Binding this site on small ribosomal subunit protein uS11c from Spirogyra maxima posed a problem of mixed chemistry. Aromatic side chains lay beside a helical stretch of polar and charged residues, so a binder had to cover a nonpolar surface while accommodating groups that are costly to remove from water.

Target sequence: MAKTANKINIRKVKRKTPKAIIHVQASFNNTIVTVTDVQGQVISSCSAGACGFKGAKKNTPFAAQTAAENAIRLLIDQGLKQAEVMISGPGRGRDTALRAIRNSGITLSLVRDVTPLPHNGCRRPKTRRV

Starting sequence of the 76-residue minibinder: SPQYTAEEKQMMADMMKEKLANNKEAQARMIALAKEMEALGSDEYMSYFMMVVQGHDPEEVIARMKARIERLKAQQ

Structure prediction before any mutation:
Amino acid sequence: MAKTANKINIRKVKRKTPKAIIHVQASFNNTIVTVTDVQGQVISSCSAGACGFKGAKKNTPFAAQTAAENAIRLLIDQGLKQAEVMISGPGRGRDTALRAIRNSGITLSLVRDVTPLPHNGCRRPKTRRV
Amino acid sequence: SPQYTAEEKQMMADMMKEKLANNKEAQARMIALAKEMEALGSDEYMSYFMMVVQGHDPEEVIARMKARIERLKAQQ
């Protein structure tokens, strides 16, 4: 009577198609790519400096592309199939980071250019002049 | 198309080779695996080269490259 209770050693392997949000912050001096879950918790992050680029090389489109590909590598290894992209900022790495993400094989369900909202956010007050 | 330029590929290879200056066998192995990825239509080797630049163990990165190549072949 010995069906050994061999627990299947499934070490919390990746779920099928978990959802993630990719944030691209393309500032004048740097491009930062951050991957979060839908709750906003950071899963992975890479900036041009953190990927090993130094000095003026951090401001190149190539550094931005590399940061994006590095940040999403964990997604790809875990079998992520879809993500949303939130992109902001005027930096030169903006379009190249987006291109790298688009070409990675992940299905992009949404690509949104998010800009910081004004403090007042929801509406403009009417202005009255005399 | 979304491919790296020859200059960009050379820059990444130079960074990887500088990081692995004392391990020419790993350098050669990674370059061969990169060519294999390119033959399958993939430039993902650039990410693996960057992992080495960041200080990851090249033997672990080589193992990941091999596993990725097998998945790319299965997708043909």
């Amino acid at each position: 009577m010995a069906k050994t209770a061999n627990k299947i050693n499934i070490r919390k392997v990746k779920r099928k198609t978990p959802k993630a949000i990719i944030h691209v912050q393309a500032s004048f001096n740097n491009t930062i790519v951050t991957v979060t879950d839908v709750q906003g918790q950071v899963i992975s992050s890479c900036s041009a400096g953190a990927c090993g680029f130094k000095g003026a090389k951090k401001n190149t489109p190539f550094a931005a592309q590399t940061a994006a590909e590095n940040a999403i590598r964990l997604l790809i290894d875990q079998g992520l199939k879809q993500a949303e992209v939130m992109i902001s900022g005027p930096g030169r790495g903006r379009d190249t980071a987006l291109r790298a993400i688009r070409n990675s094989g992940i299905t992009l369900s949404l690509v949104r250019d998010v800009t910081p909202l004004p403090h007042n956010g929801c509406r403009r007050p009417k202005t009255r002049r005399v | 198309s979304p491919q790296y330029t020859a200059e960009e590929k050379q820059m990444m290879a130079d960074m990887m080779k500088e990081k692995l200056a004392n391990n020419k066998e790993a350098q050669a192995r990674m370059i061969a695996l990169a060519k294999e990825m390119e033959a399958l239509g993939s430039d993902e080797y650039m990410s693996y080269f960057m992992m080495v630049v960041q200080g990851h163990d090249p033997e672990e990165v080589i193992a990941r490259m091999k596993a990725r190549i097998e998945r790319l072949k299965a997708q043909q």

All structures were predicted, and every change in binding reflects a computational model's assessment of them, with nothing measured.

In the starting design, binder Y4, helix 1 and part of helix 3 covered target F53, F62 and T66. Helix 3 also met target R73, with helix 4 nearby. Each candidate was made from the running best and compared with it.

## Candidate 1: M12->V

With M12->V in binder helix 1, the modelled interaction got slightly stronger. Methionine had rested against target F62 and T66, whereas valine reached only F62. Elsewhere, binder M11 gained contact with target F53, and binder R71 with target D77. A compact hydrophobic side chain apparently sufficed here, and the mutation was carried forward.

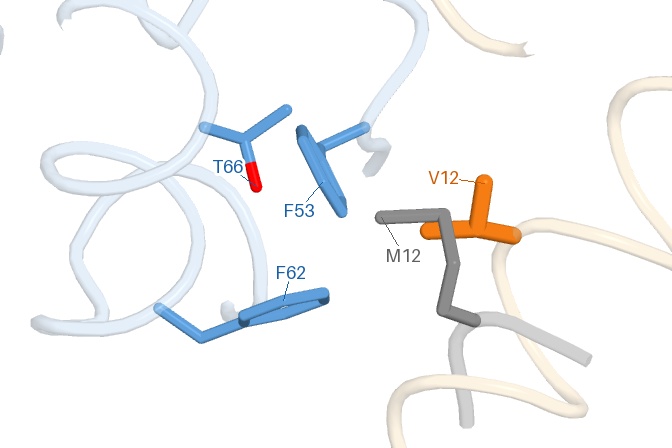
Binder M12->V with target F53, F62 and T66, showing the old side chain in gray, the new one in orange and target residues in blue. The close-ups each come from a single predicted structure, whose polar contacts are dashed; the text counts only contacts that most of the models share.

## Candidate 2: E8->L

E8->L, also in helix 1, was predicted to be severely damaging. Glutamate had lain against target F62, but with leucine the binder could not be placed reliably. Although leucine might seem a natural partner for an aromatic ring, the position may have needed a polar tip. The mutation was discarded.

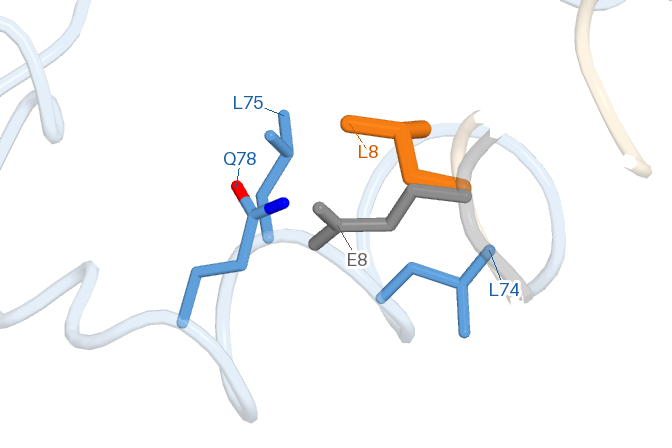
Binder E8->L with target L74, L75 and Q78, the old binder superimposed on the new pose.

## Candidate 3: M50->L

Computed binding went down slightly with M50->L in helix 3. Methionine had touched target C51, F53 and T66, and leucine lost F53. Binder Q54 also lost its contact with target C51 and its hydrogen bond to target N70, while binder Y4 and S47 gained contacts. The longer, unbranched methionine probably reached the aromatic patch more easily, and it was retained.

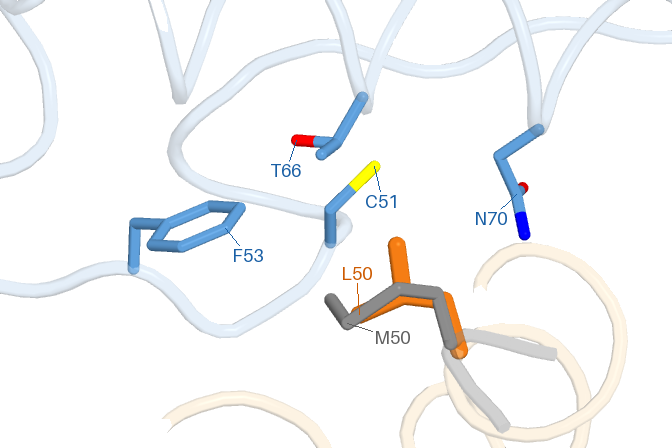
Binder M50->L with target C51, F53, T66 and N70.

## Candidate 4: M50->K

At the same position, M50->K brought a large predicted loss. No dependable binding pose emerged to compare with methionine's contacts. Lysine is similarly long and flexible, so the likely difficulty was burying its charge beside target C51 and F53. The running best was unchanged.

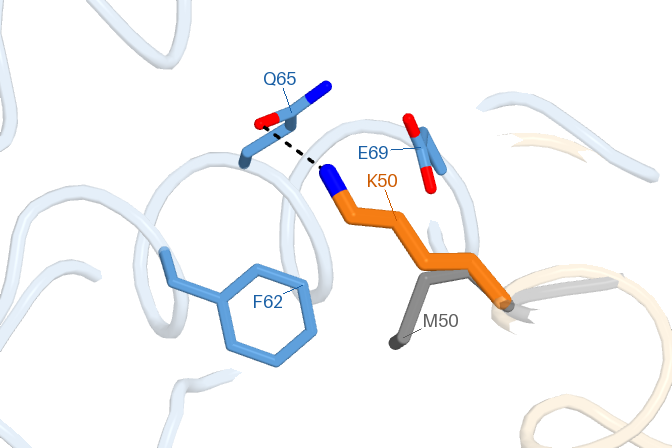
Binder M50->K with target F62, Q65 and E69, the old binder overlaid on the new pose.

## Candidate 5: E8->Q

The helix 1 mutation E8->Q was predicted to be advantageous. Glutamine sat against target F62 just as glutamate had, so the contacts alone did not explain the gain. Removing a charge beside the ring while keeping a polar end may have helped, which would also fit the leucine result. Q8 joined V12 in the running best.

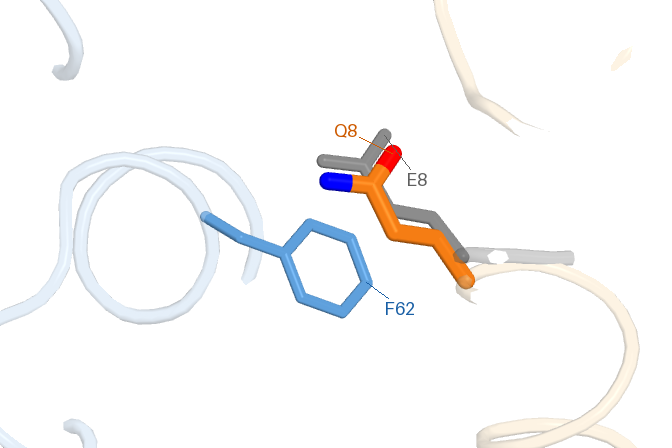
Binder E8->Q with target F62.

## Candidate 6: R68->H

After R68->H in helix 4, the modelled interaction got much weaker. Arginine had stood near the similarly charged target R73, and histidine only grazed target R73 and D77. Binder E44, S47 and Q54 lost contacts with target R73, N70 and C51, respectively, although others formed, including one between binder M11 and target K57. This rearrangement may have outweighed any relief of repulsion. R68 was kept.

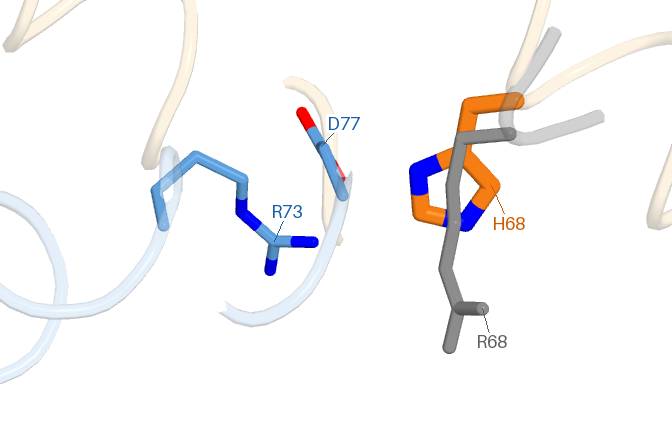
Binder R68->H with target R73 and D77.

## Candidate 7: Y48->E

Y48->E in helix 3 sent computed binding sharply down. Tyrosine had both pressed against and hydrogen-bonded to target R73 and D77, while the glutamate candidate had no trustworthy placement. Glutamate could in principle pair with R73, but it lacked the ring's broad surface and may have been repelled by D77. The mutation was not adopted.

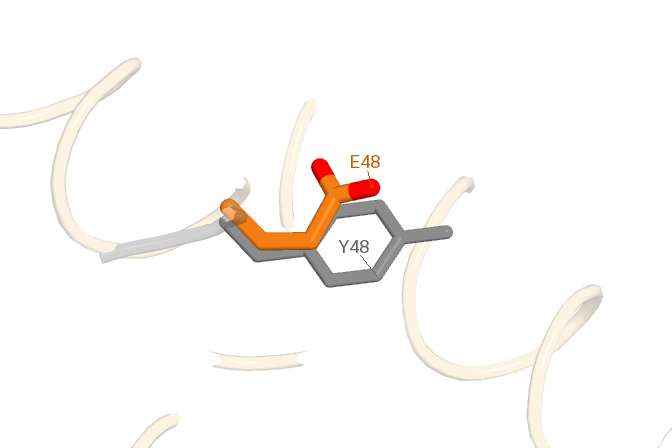
Binder Y48->E, with the old binder superimposed on the new pose.

## Candidate 8: M51->E

M51->E in binder helix 3 produced a large predicted gain. Both side chains made only marginal contact with target N70 and R73. Binder S47 exchanged its packing against R73 for a hydrogen bond, while binder M50 lost contact with target C51 and binder Q54 lost its hydrogen bond to N70.

These shifts did not readily account for the size of the gain. Plausibly, glutamate suited a polar margin better than methionine and attracted target R73 at a distance. E51 was carried forward with Q8 and V12.

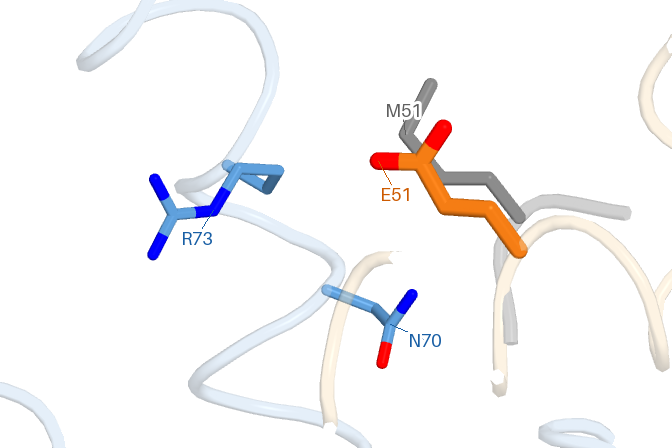
Binder M51->E with target N70 and R73.

## Candidate 9: M15->L

In helix 1, M15->L was predicted to be tolerated, with essentially no change. Methionine had covered target G52 and F53, and leucine kept only F53. New contacts appeared elsewhere, including a hydrogen bond from binder Q3 to target N103. Either hydrophobic residue seemed adequate against the ring, but the running best kept M15.

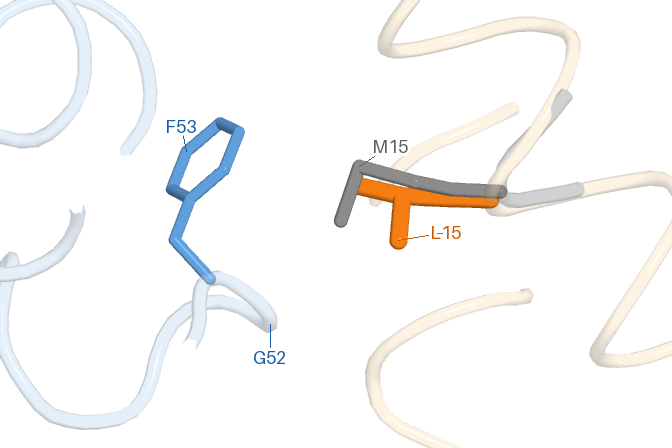
Binder M15->L with target G52 and F53.

## Candidate 10: Q8->L

The modelled interaction got far weaker with Q8->L in helix 1. Glutamine's contact with target F62 gave way to an uncertain pose. Leucine had now fared badly here in two backgrounds, suggesting that the problem lay with the residue itself. Q8 remained.

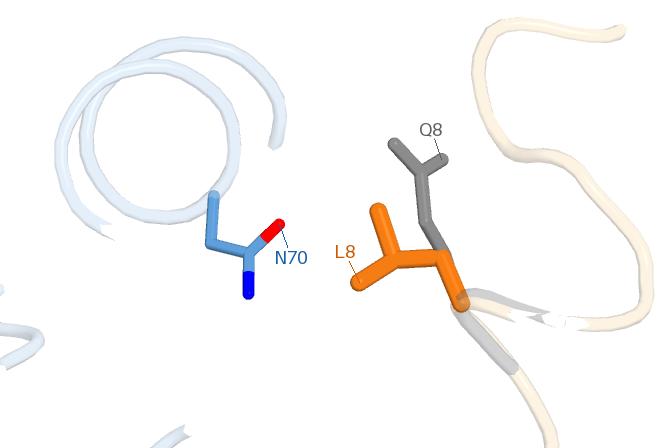
Binder Q8->L with target N70, the old binder overlaid on the new pose.

## Candidate 11: R64->A

R64->A in helix 4 left computed binding about level. Arginine had leaned on target L74 and formed a salt bridge with target D77, whereas alanine scarcely reached target R11 and D77. Binder H56 and E60 gained contacts near the target's N-terminus. The salt bridge was therefore either dispensable or offset by these additions, and the running best retained R64.

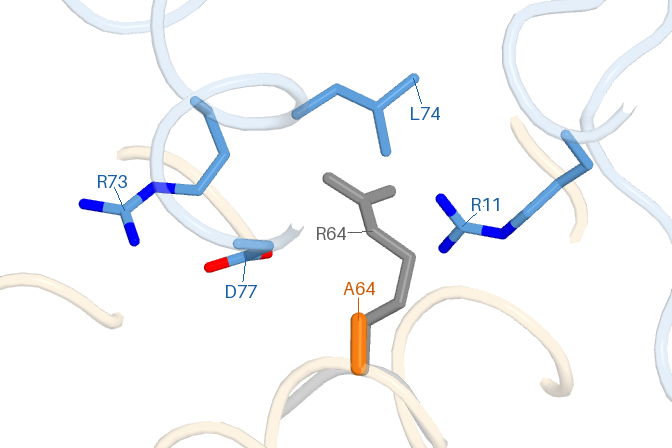
Binder R64->A with target R11, R73, L74 and D77.

## Candidate 12: R64->H

A predicted loss followed R64->H. Histidine touched target L74, D77 and Q78, with a hydrogen bond to D77 replacing the salt bridge. Binder S47 lost its hydrogen bonds to target N70 and R73, and binder E44 its packing against R73, although binder E18 gained a salt bridge to target K54. Since alanine had been tolerated, the ring may have done harm by disturbing neighbouring contacts. The mutation was dropped.

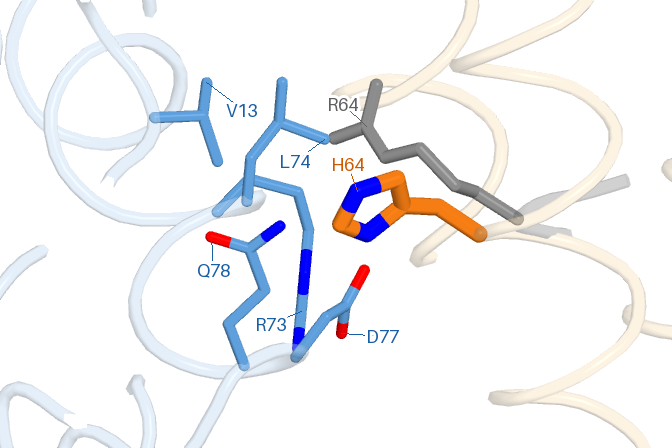
Binder R64->H with target V13, R73, L74, D77 and Q78.

## Candidate 13: Q8->V

Computed binding went down steeply with Q8->V in helix 1. Glutamine had rested on target F62, but the valine complex was too uncertain to interpret. Together with the leucine results, this suggested that branched, nonpolar side chains were unsuitable here. The running best stood.

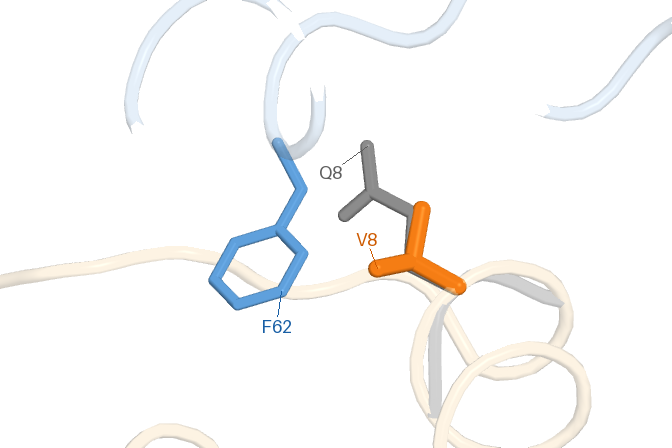
Binder Q8->V with target F62, the old binder superimposed on the new pose.

## Candidate 14: R64->Y

R64->Y in helix 4 was predicted to be highly damaging. Arginine had engaged target L74 and D77, while tyrosine yielded no reliable pose. The trend from alanine through histidine to tyrosine suggested poor accommodation of rigid bulk, which flexible arginine could avoid. The mutation was rejected.

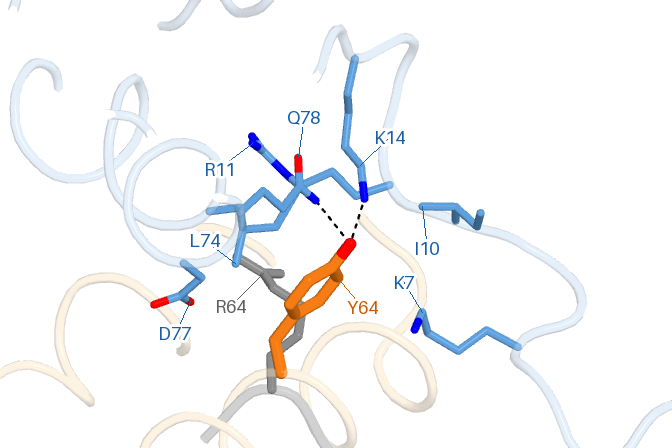
Binder R64->Y with target residues including R11, L74, D77 and Q78, the old binder overlaid on the new pose.

## The final design and the target's preferences

The overall best was candidate 8, which combined E8->Q, M12->V and M51->E. Its modelled interaction was much stronger than that of the starting design, and its interface was predicted with confidence.

Final sequence: SPQYTAEQKQMVADMMKEKLANNKEAQARMIALAKEMEALGSDEYMSYFMEVVQGHDPEEVIARMKARIERLKAQQ

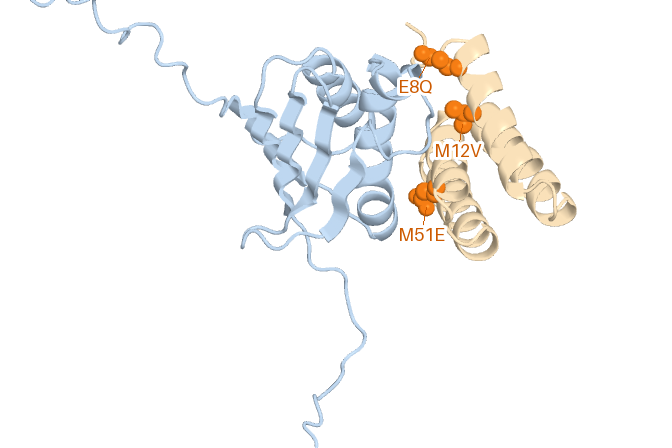
The whole final complex, with the target in pale blue, the binder in pale orange and the side chains that differ from the start as orange spheres.

The predictions favored largely hydrophobic cover over target F53 and F62, supplied by binder Y4, M11, V12, M15, M46 and M50. Valine sufficed at binder position 12, methionine or leucine served at 15, and methionine was preferred at 50. Position 8 did best with neutral, polar glutamine despite its aromatic neighbour.

Around target N70, R73 and D77, the predictions favored polar partners: a salt bridge from binder E44, hydrogen bonds from S47, and both packing and hydrogen bonds from Y48. The largest predicted gain came from glutamate at binder position 51, on the edge of this region. In helix 4, arginine was preferred to histidine at 68, and either arginine or alanine served at 64. The models argued against leucine or valine at binder position 8, glutamate at 48, lysine at 50 and rings at 64.